An arginine on one of the target's helices stands out at this site: the starting nanobody meets it with two acidic side chains and rests a phenylalanine and a proline against it. The target is a PTS EIIA type-2 domain-containing protein from Streptococcus. All the structures here are predicted, and each outcome is computed from the modelled interface rather than measured.

Target sequence: MSSDLIKKVFIGESFQEVKDVYRFLAEEIDASISQDLAKKLLVREQLANIQIDKQTVLPHLESSQLRQSQLLILRLAEPIKDWSETIKDIRLVICLALKTNEDRAVKEQIRGFMTKLAAAAYVEKLLTDSKANIEKML

Starting nanobody: ELQLVESGGGLVQAGGSLTVSCAASGRLIIIYTLGWSRQAPGKERELVAVIDMFGETIYADTVKGRFTISRDNAKNTLYLQMNSLKPEDTAMYYCAARTPRSSRFAYWGQGTQVTVSG

That arginine is the target's R111, and its partners are the binder's D52, E56 and F54 in CDR2 and P100 in CDR3. CDR3 also lies along the target's T115, while CDR1 reaches a hydrophobic patch that includes the target's I50, I52, L58 and M114. Every swap is in the binder, and each trial is compared with the reference, the best design so far, beginning with the starting nanobody.

Trial 1, I31→L, leaves the score essentially unchanged. This CDR1 side chain gives up the target's M114 and settles against its I52 and L117, apparently an even exchange of hydrophobic contacts. The reference keeps isoleucine.

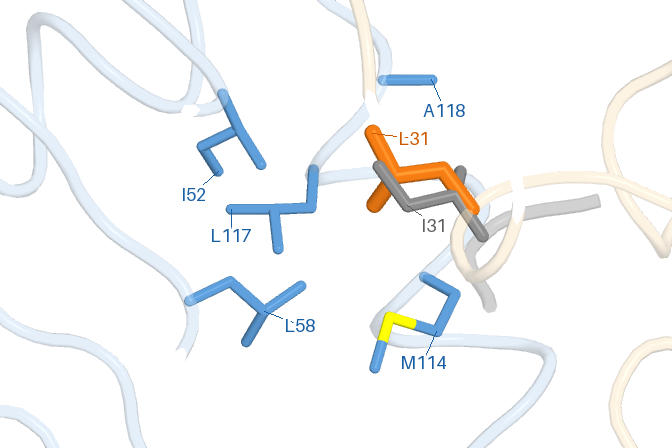
I31→L, with the old side chain in gray, the new one in orange and the target's I52, L58, M114, L117 and A118 in blue. Each close-up shows one of several predicted models, with close polar atoms joined by dashes; the text goes by what most predictions agree on, which may be fewer bonds.

Trial 2, F54→L, is predicted to impair binding severely. In the reference, the CDR2 ring lies against the target's K107, I110 and R111; with leucine, the binder cannot be placed reliably, so there are no new contacts to read. A broad, flat ring probably covers the aliphatic stems of lysine and arginine better than leucine can. F54 stays.

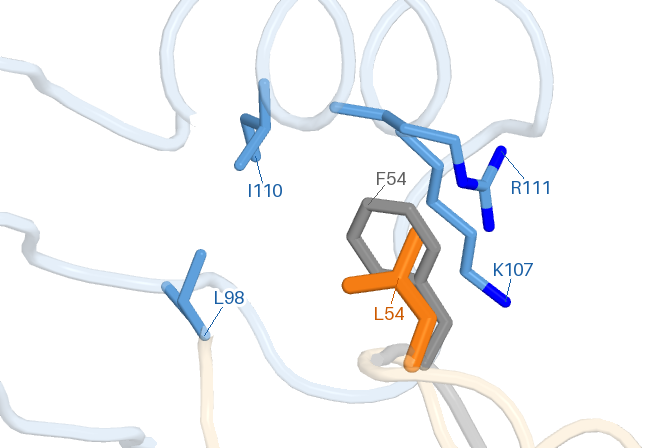
F54→L beside the target's L98, K107, I110 and R111.

In trial 3, R101→T, the modelled interface improves. The CDR3 arginine forms a salt bridge with the target's E108 and touches its G112. Threonine instead sits against the target's T115 and hydrogen bonds to it through both backbone and side chain. These short-range bonds seem to be worth more than a charge pair at the end of a flexible arm. This design becomes the reference, and its framework A74 also touches the target's L47.

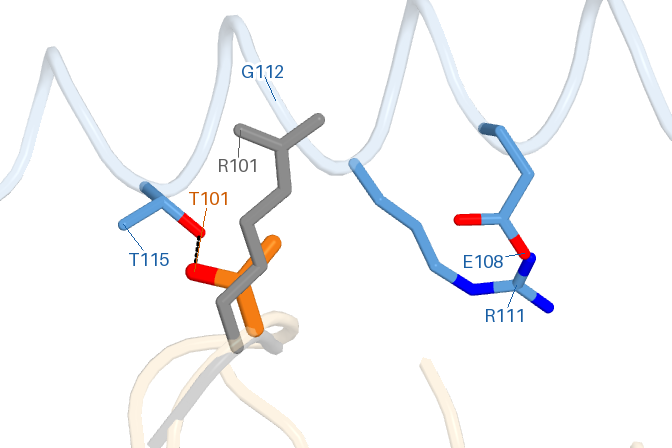
R101→T with the target's E108, R111, G112 and T115.

Trial 4, I31→L + T99→V, is inferior by the score. The binder's L31 keeps the target's M114 and L117 and trades A118 for L58, while its V99 touches the target's T115 just as threonine does. Such modest changes do not explain the loss, and neither swap is kept.

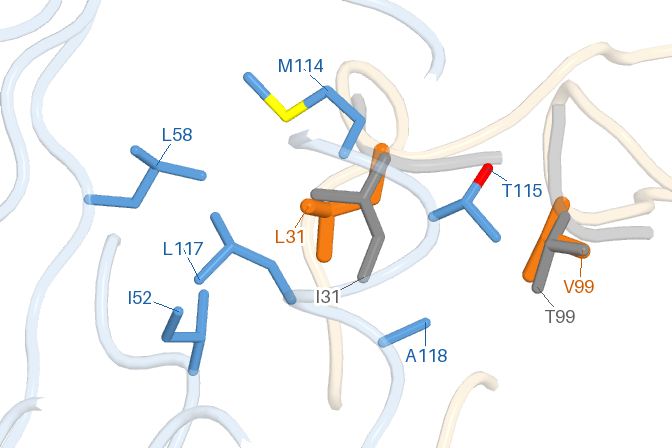
I31→L + T99→V among the target's I52, L58, M114, T115, L117 and A118.

Trial 5, L28→N + I31→L, is expected to enhance affinity. The binder's L28 lies on the target's I50, I52 and L58; asparagine keeps I52 and adds hydrogen bonds to the backbone of the target's N49 and Q51. Position 31 moves from the target's M114, L117 and A118 to I52 and L117, and the binder's I30 picks up the target's L58. An amide suits a loop with available backbone groups, which may explain the gain, although N28 is not tested alone. Both swaps enter the reference.

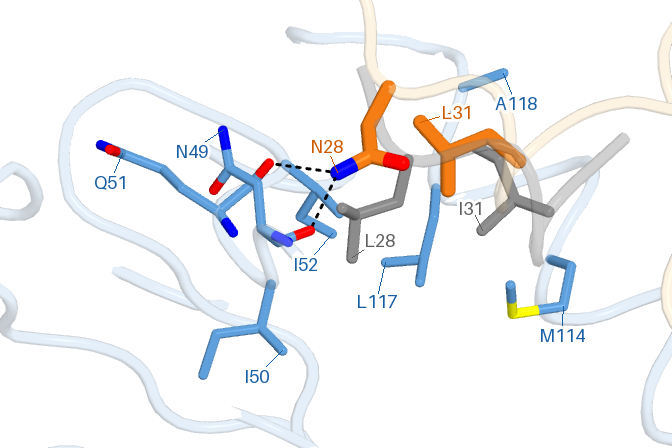
L28→N + I31→L with the target's N49, I50, Q51, I52, M114, L117 and A118.

Trial 6, T99→V, makes no appreciable difference to the score. Either side chain rests on the target's T115, and since the two are nearly the same shape, the hydroxyl appears to add little in this design. The reference retains T99.

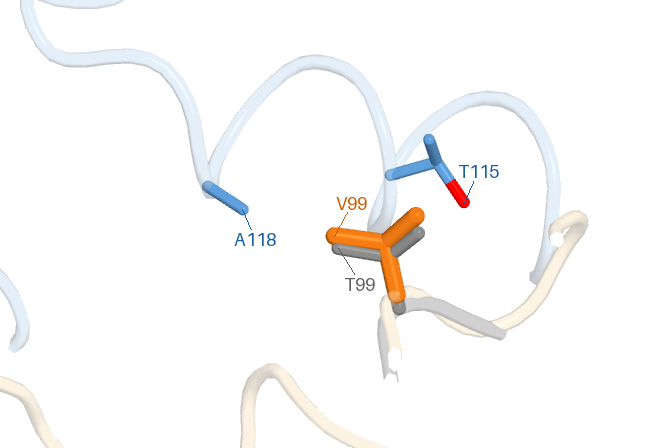
T99→V next to the target's T115 and A118.

With trial 7, L31→I + T101→L, the modelled interface deteriorates sharply. The binder's L101 touches the target's R111, G112 and T115 and keeps its backbone hydrogen bond to T115, but has no hydroxyl for the side-chain bond. In CDR1, I31 leaves the target's I52 and L117 for M114 and A118, and the binder's N28 also loses its contact with I52. Either loop could be responsible, and both swaps are dropped.

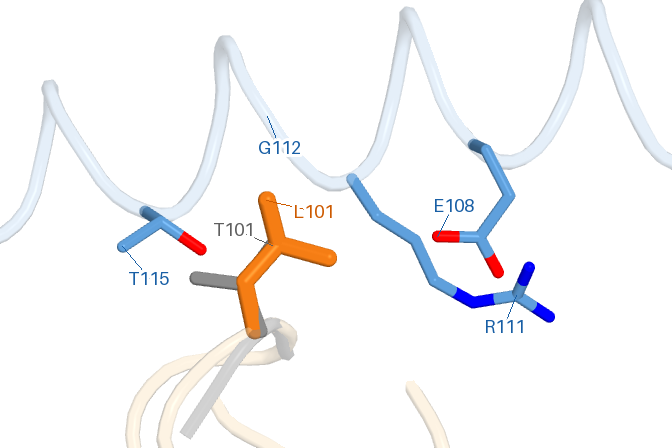
T101→L with the target's E108, R111, G112 and T115.

Trial 8, L31→F + T101→S, is expected to hurt a great deal. The ring spreads over the target's I52, L58, M114 and L117, but the serine makes neither hydrogen bond to the target's T115 and does not reach R111. The binder also loses R27's bond to the L117 backbone, N28's contact with I52 and T99's with T115. A bulkier residue may be displacing its neighbours, though its effect cannot be separated from the serine's. The reference stands.

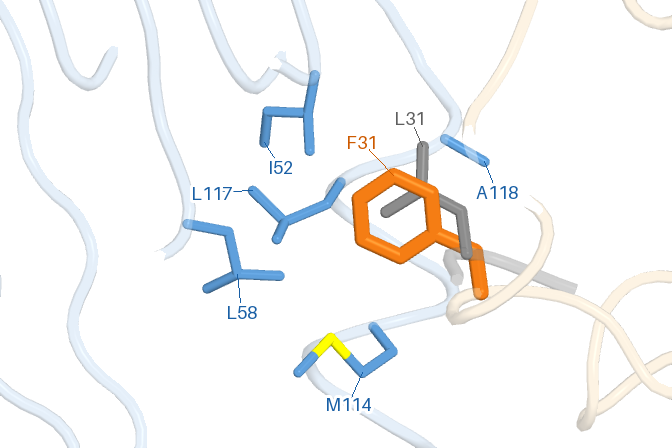
L31→F amid the target's I52, L58, M114, L117 and A118.

Trial 9, P100→S, is far inferior by the score. Proline lies against the target's R111 and T115. Serine still touches R111 and makes a backbone hydrogen bond to T115, and the binder's R27 gains one to the backbone of the target's I52, but the binder's T101 comes away from R111. Proline probably holds CDR3 in a shape that fits the helix, a role that extra hydrogen bonds do not replace. P100 stays.

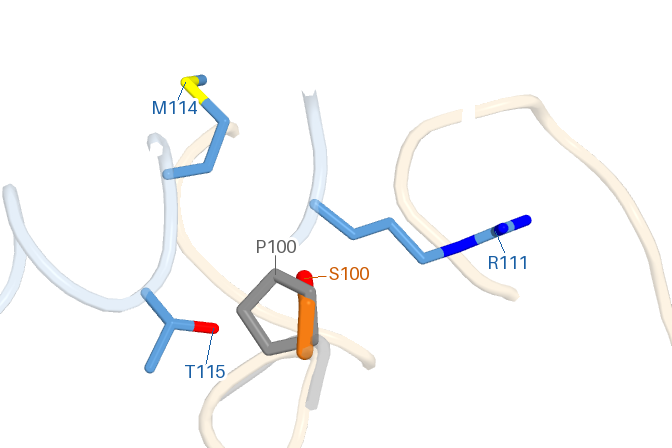
P100→S beside the target's R111, M114 and T115.

Trial 10, R27→F + T101→Q, is expected to reduce affinity greatly. The binder's R27 hydrogen bonds to the backbone of the target's L117 and A118, whereas phenylalanine has no side-chain donor and finds no lasting contact. Glutamine touches the target's R111 but loses T115 altogether. Elsewhere, CDR1 sheds hydrophobic contacts and the binder's E56 loses its salt bridge to R111. With polar anchors removed from two loops at once, the cost cannot be assigned to either swap, and neither is kept.

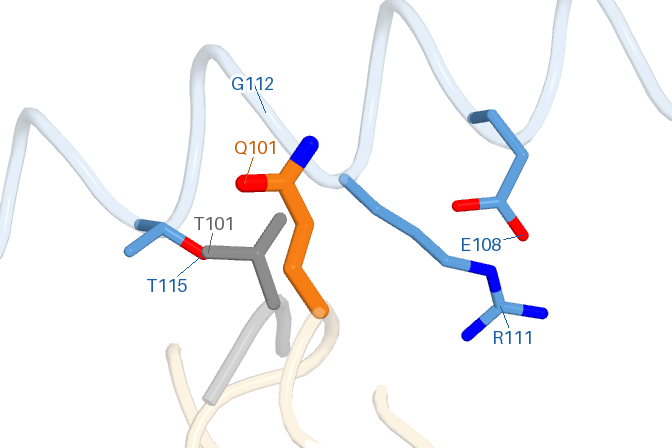
T101→Q with the target's E108, R111, G112 and T115.

Trial 11, N28→L + T101→L, is predicted to impair binding. The binder's L28 returns to the target's I50, I52 and L58 at the price of the bonds to the N49 and Q51 backbone, while its L101 again lacks the side-chain bond to the target's T115. Both swaps exchange hydrogen bonds for hydrophobic contact, which plausibly accounts for the loss. The reference is unchanged.

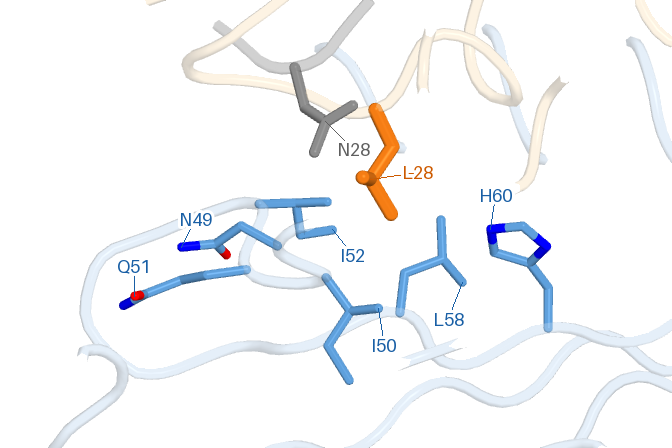
N28→L with the target's N49, I50, Q51, I52, L58 and H60.

In trial 12, I29→L + T101→S, the modelled interface deteriorates. Neither residue at binder position 29 touches the target consistently. Serine this time keeps both hydrogen bonds to the target's T115 but again misses R111. That suggests a role for threonine's methyl group, although an indirect effect of L29 on CDR1 remains possible. Both swaps are set aside.

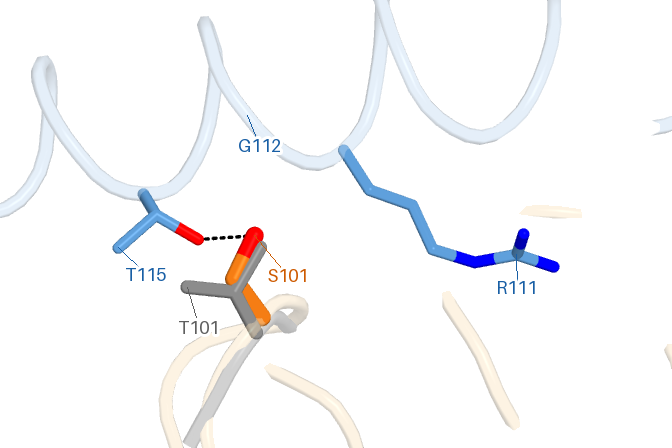
T101→S next to the target's R111, G112 and T115.

Trial 13, N28→W, is expected to hurt badly. Asparagine bonds to the backbone of the target's N49 and Q51 and touches its I52, while the tryptophan variant yields no trustworthy model of the complex. An indole cannot reproduce the amide's bonding and may be too large for this spot. N28 stays.

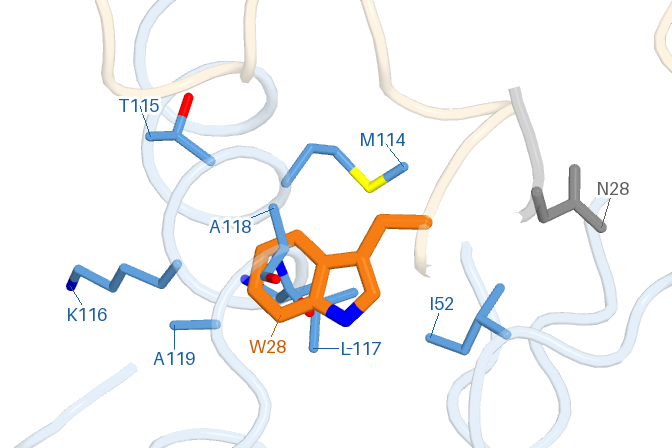
N28→W, laid onto the earlier design's pose, with the target's I52 and M114 through A119.

Trial 14, L31→F + M53→F, scores as inferior to the reference. The binder's F31 keeps the target's I52 and L117 and adds A118. In CDR2, F53 keeps the target's M114 but trades I110 for L96, and the neighbouring F54 loses the target's L98. Added bulk may disturb the fit, but neither ring is tested alone, and neither is carried forward.

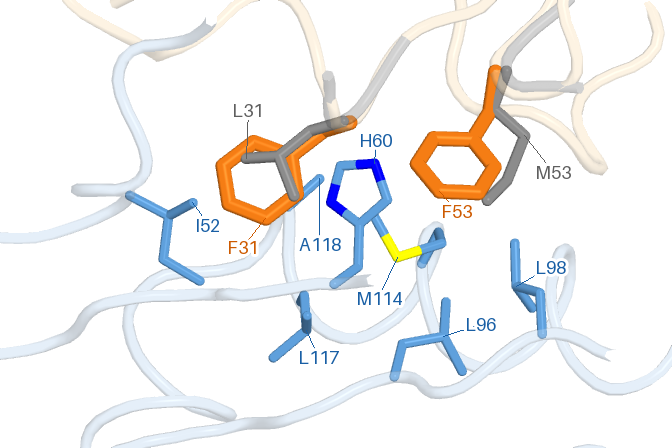
L31→F + M53→F among the target's I52, H60, L96, L98, M114, L117 and A118.

Trial 15, M53→I + I58→E, is predicted to improve binding. The binder's I53 keeps the target's M114 and touches R111 in place of I110, and the binder's Y32 gains a contact with the target's A118. Binder position 58 has no persistent partner before or after. A compact, branched side chain may fit well against the helix, but the glutamate could also contribute at a distance, since that helix carries K107 and R111. Both swaps are kept.

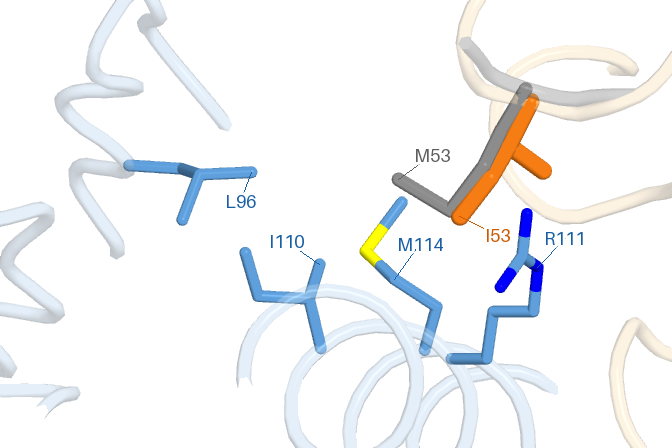
M53→I with the target's L96, I110, R111 and M114.

The best design overall therefore carries L28→N + I31→L + M53→I + I58→E + R101→T. It is far superior to the starting nanobody by the score, and its interface is predicted with confidence.

Final nanobody: ELQLVESGGGLVQAGGSLTVSCAASGRNIILYTLGWSRQAPGKERELVAVIDIFGETEYADTVKGRFTISRDNAKNTLYLQMNSLKPEDTAMYYCAARTPTSSRFAYWGQGTQVTVSG

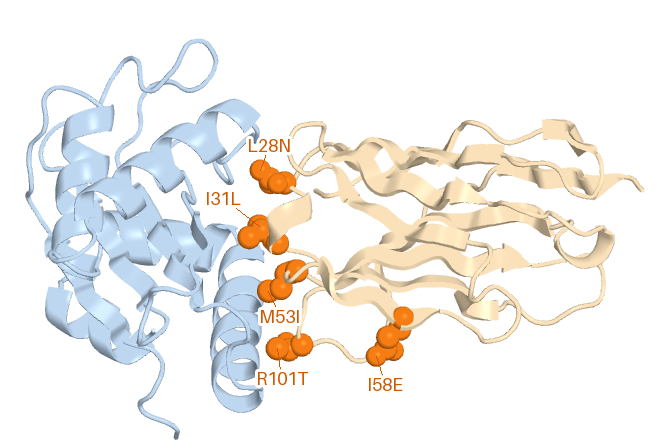
The whole final complex, with the target in pale blue, the binder in pale orange and the side chains that differ from the start as orange spheres.

The predictions favor a binder that surrounds the target's R111 and anchors itself with hydrogen bonds nearby. In CDR2, that means acidic D52 and E56 facing R111, with E56 also reaching the target's K107, an aromatic ring at 54, and an aliphatic residue at 53, best seen as isoleucine together with E58. In CDR3, they favor proline at 100 and threonine at 101, which both bonds to the target's T115 and touches R111. In CDR1, the preferred set is arginine at 27, bonding to the target's L117 and A118 backbone and, in the final model, pairing with its D53; asparagine at 28 for the target's N49 and Q51 backbone; and a medium-sized hydrophobic residue at 31.

The clearest things to avoid, each with a large predicted cost on its own, are leucine at binder position 54, serine at 100 and tryptophan at 28. Designs that replace R27 or T101, or put phenylalanine at 31 or 53, also score lower, though always alongside another swap. In these models, additional hydrophobic contact is no reliable substitute for a well-placed polar group on a side chain that fits.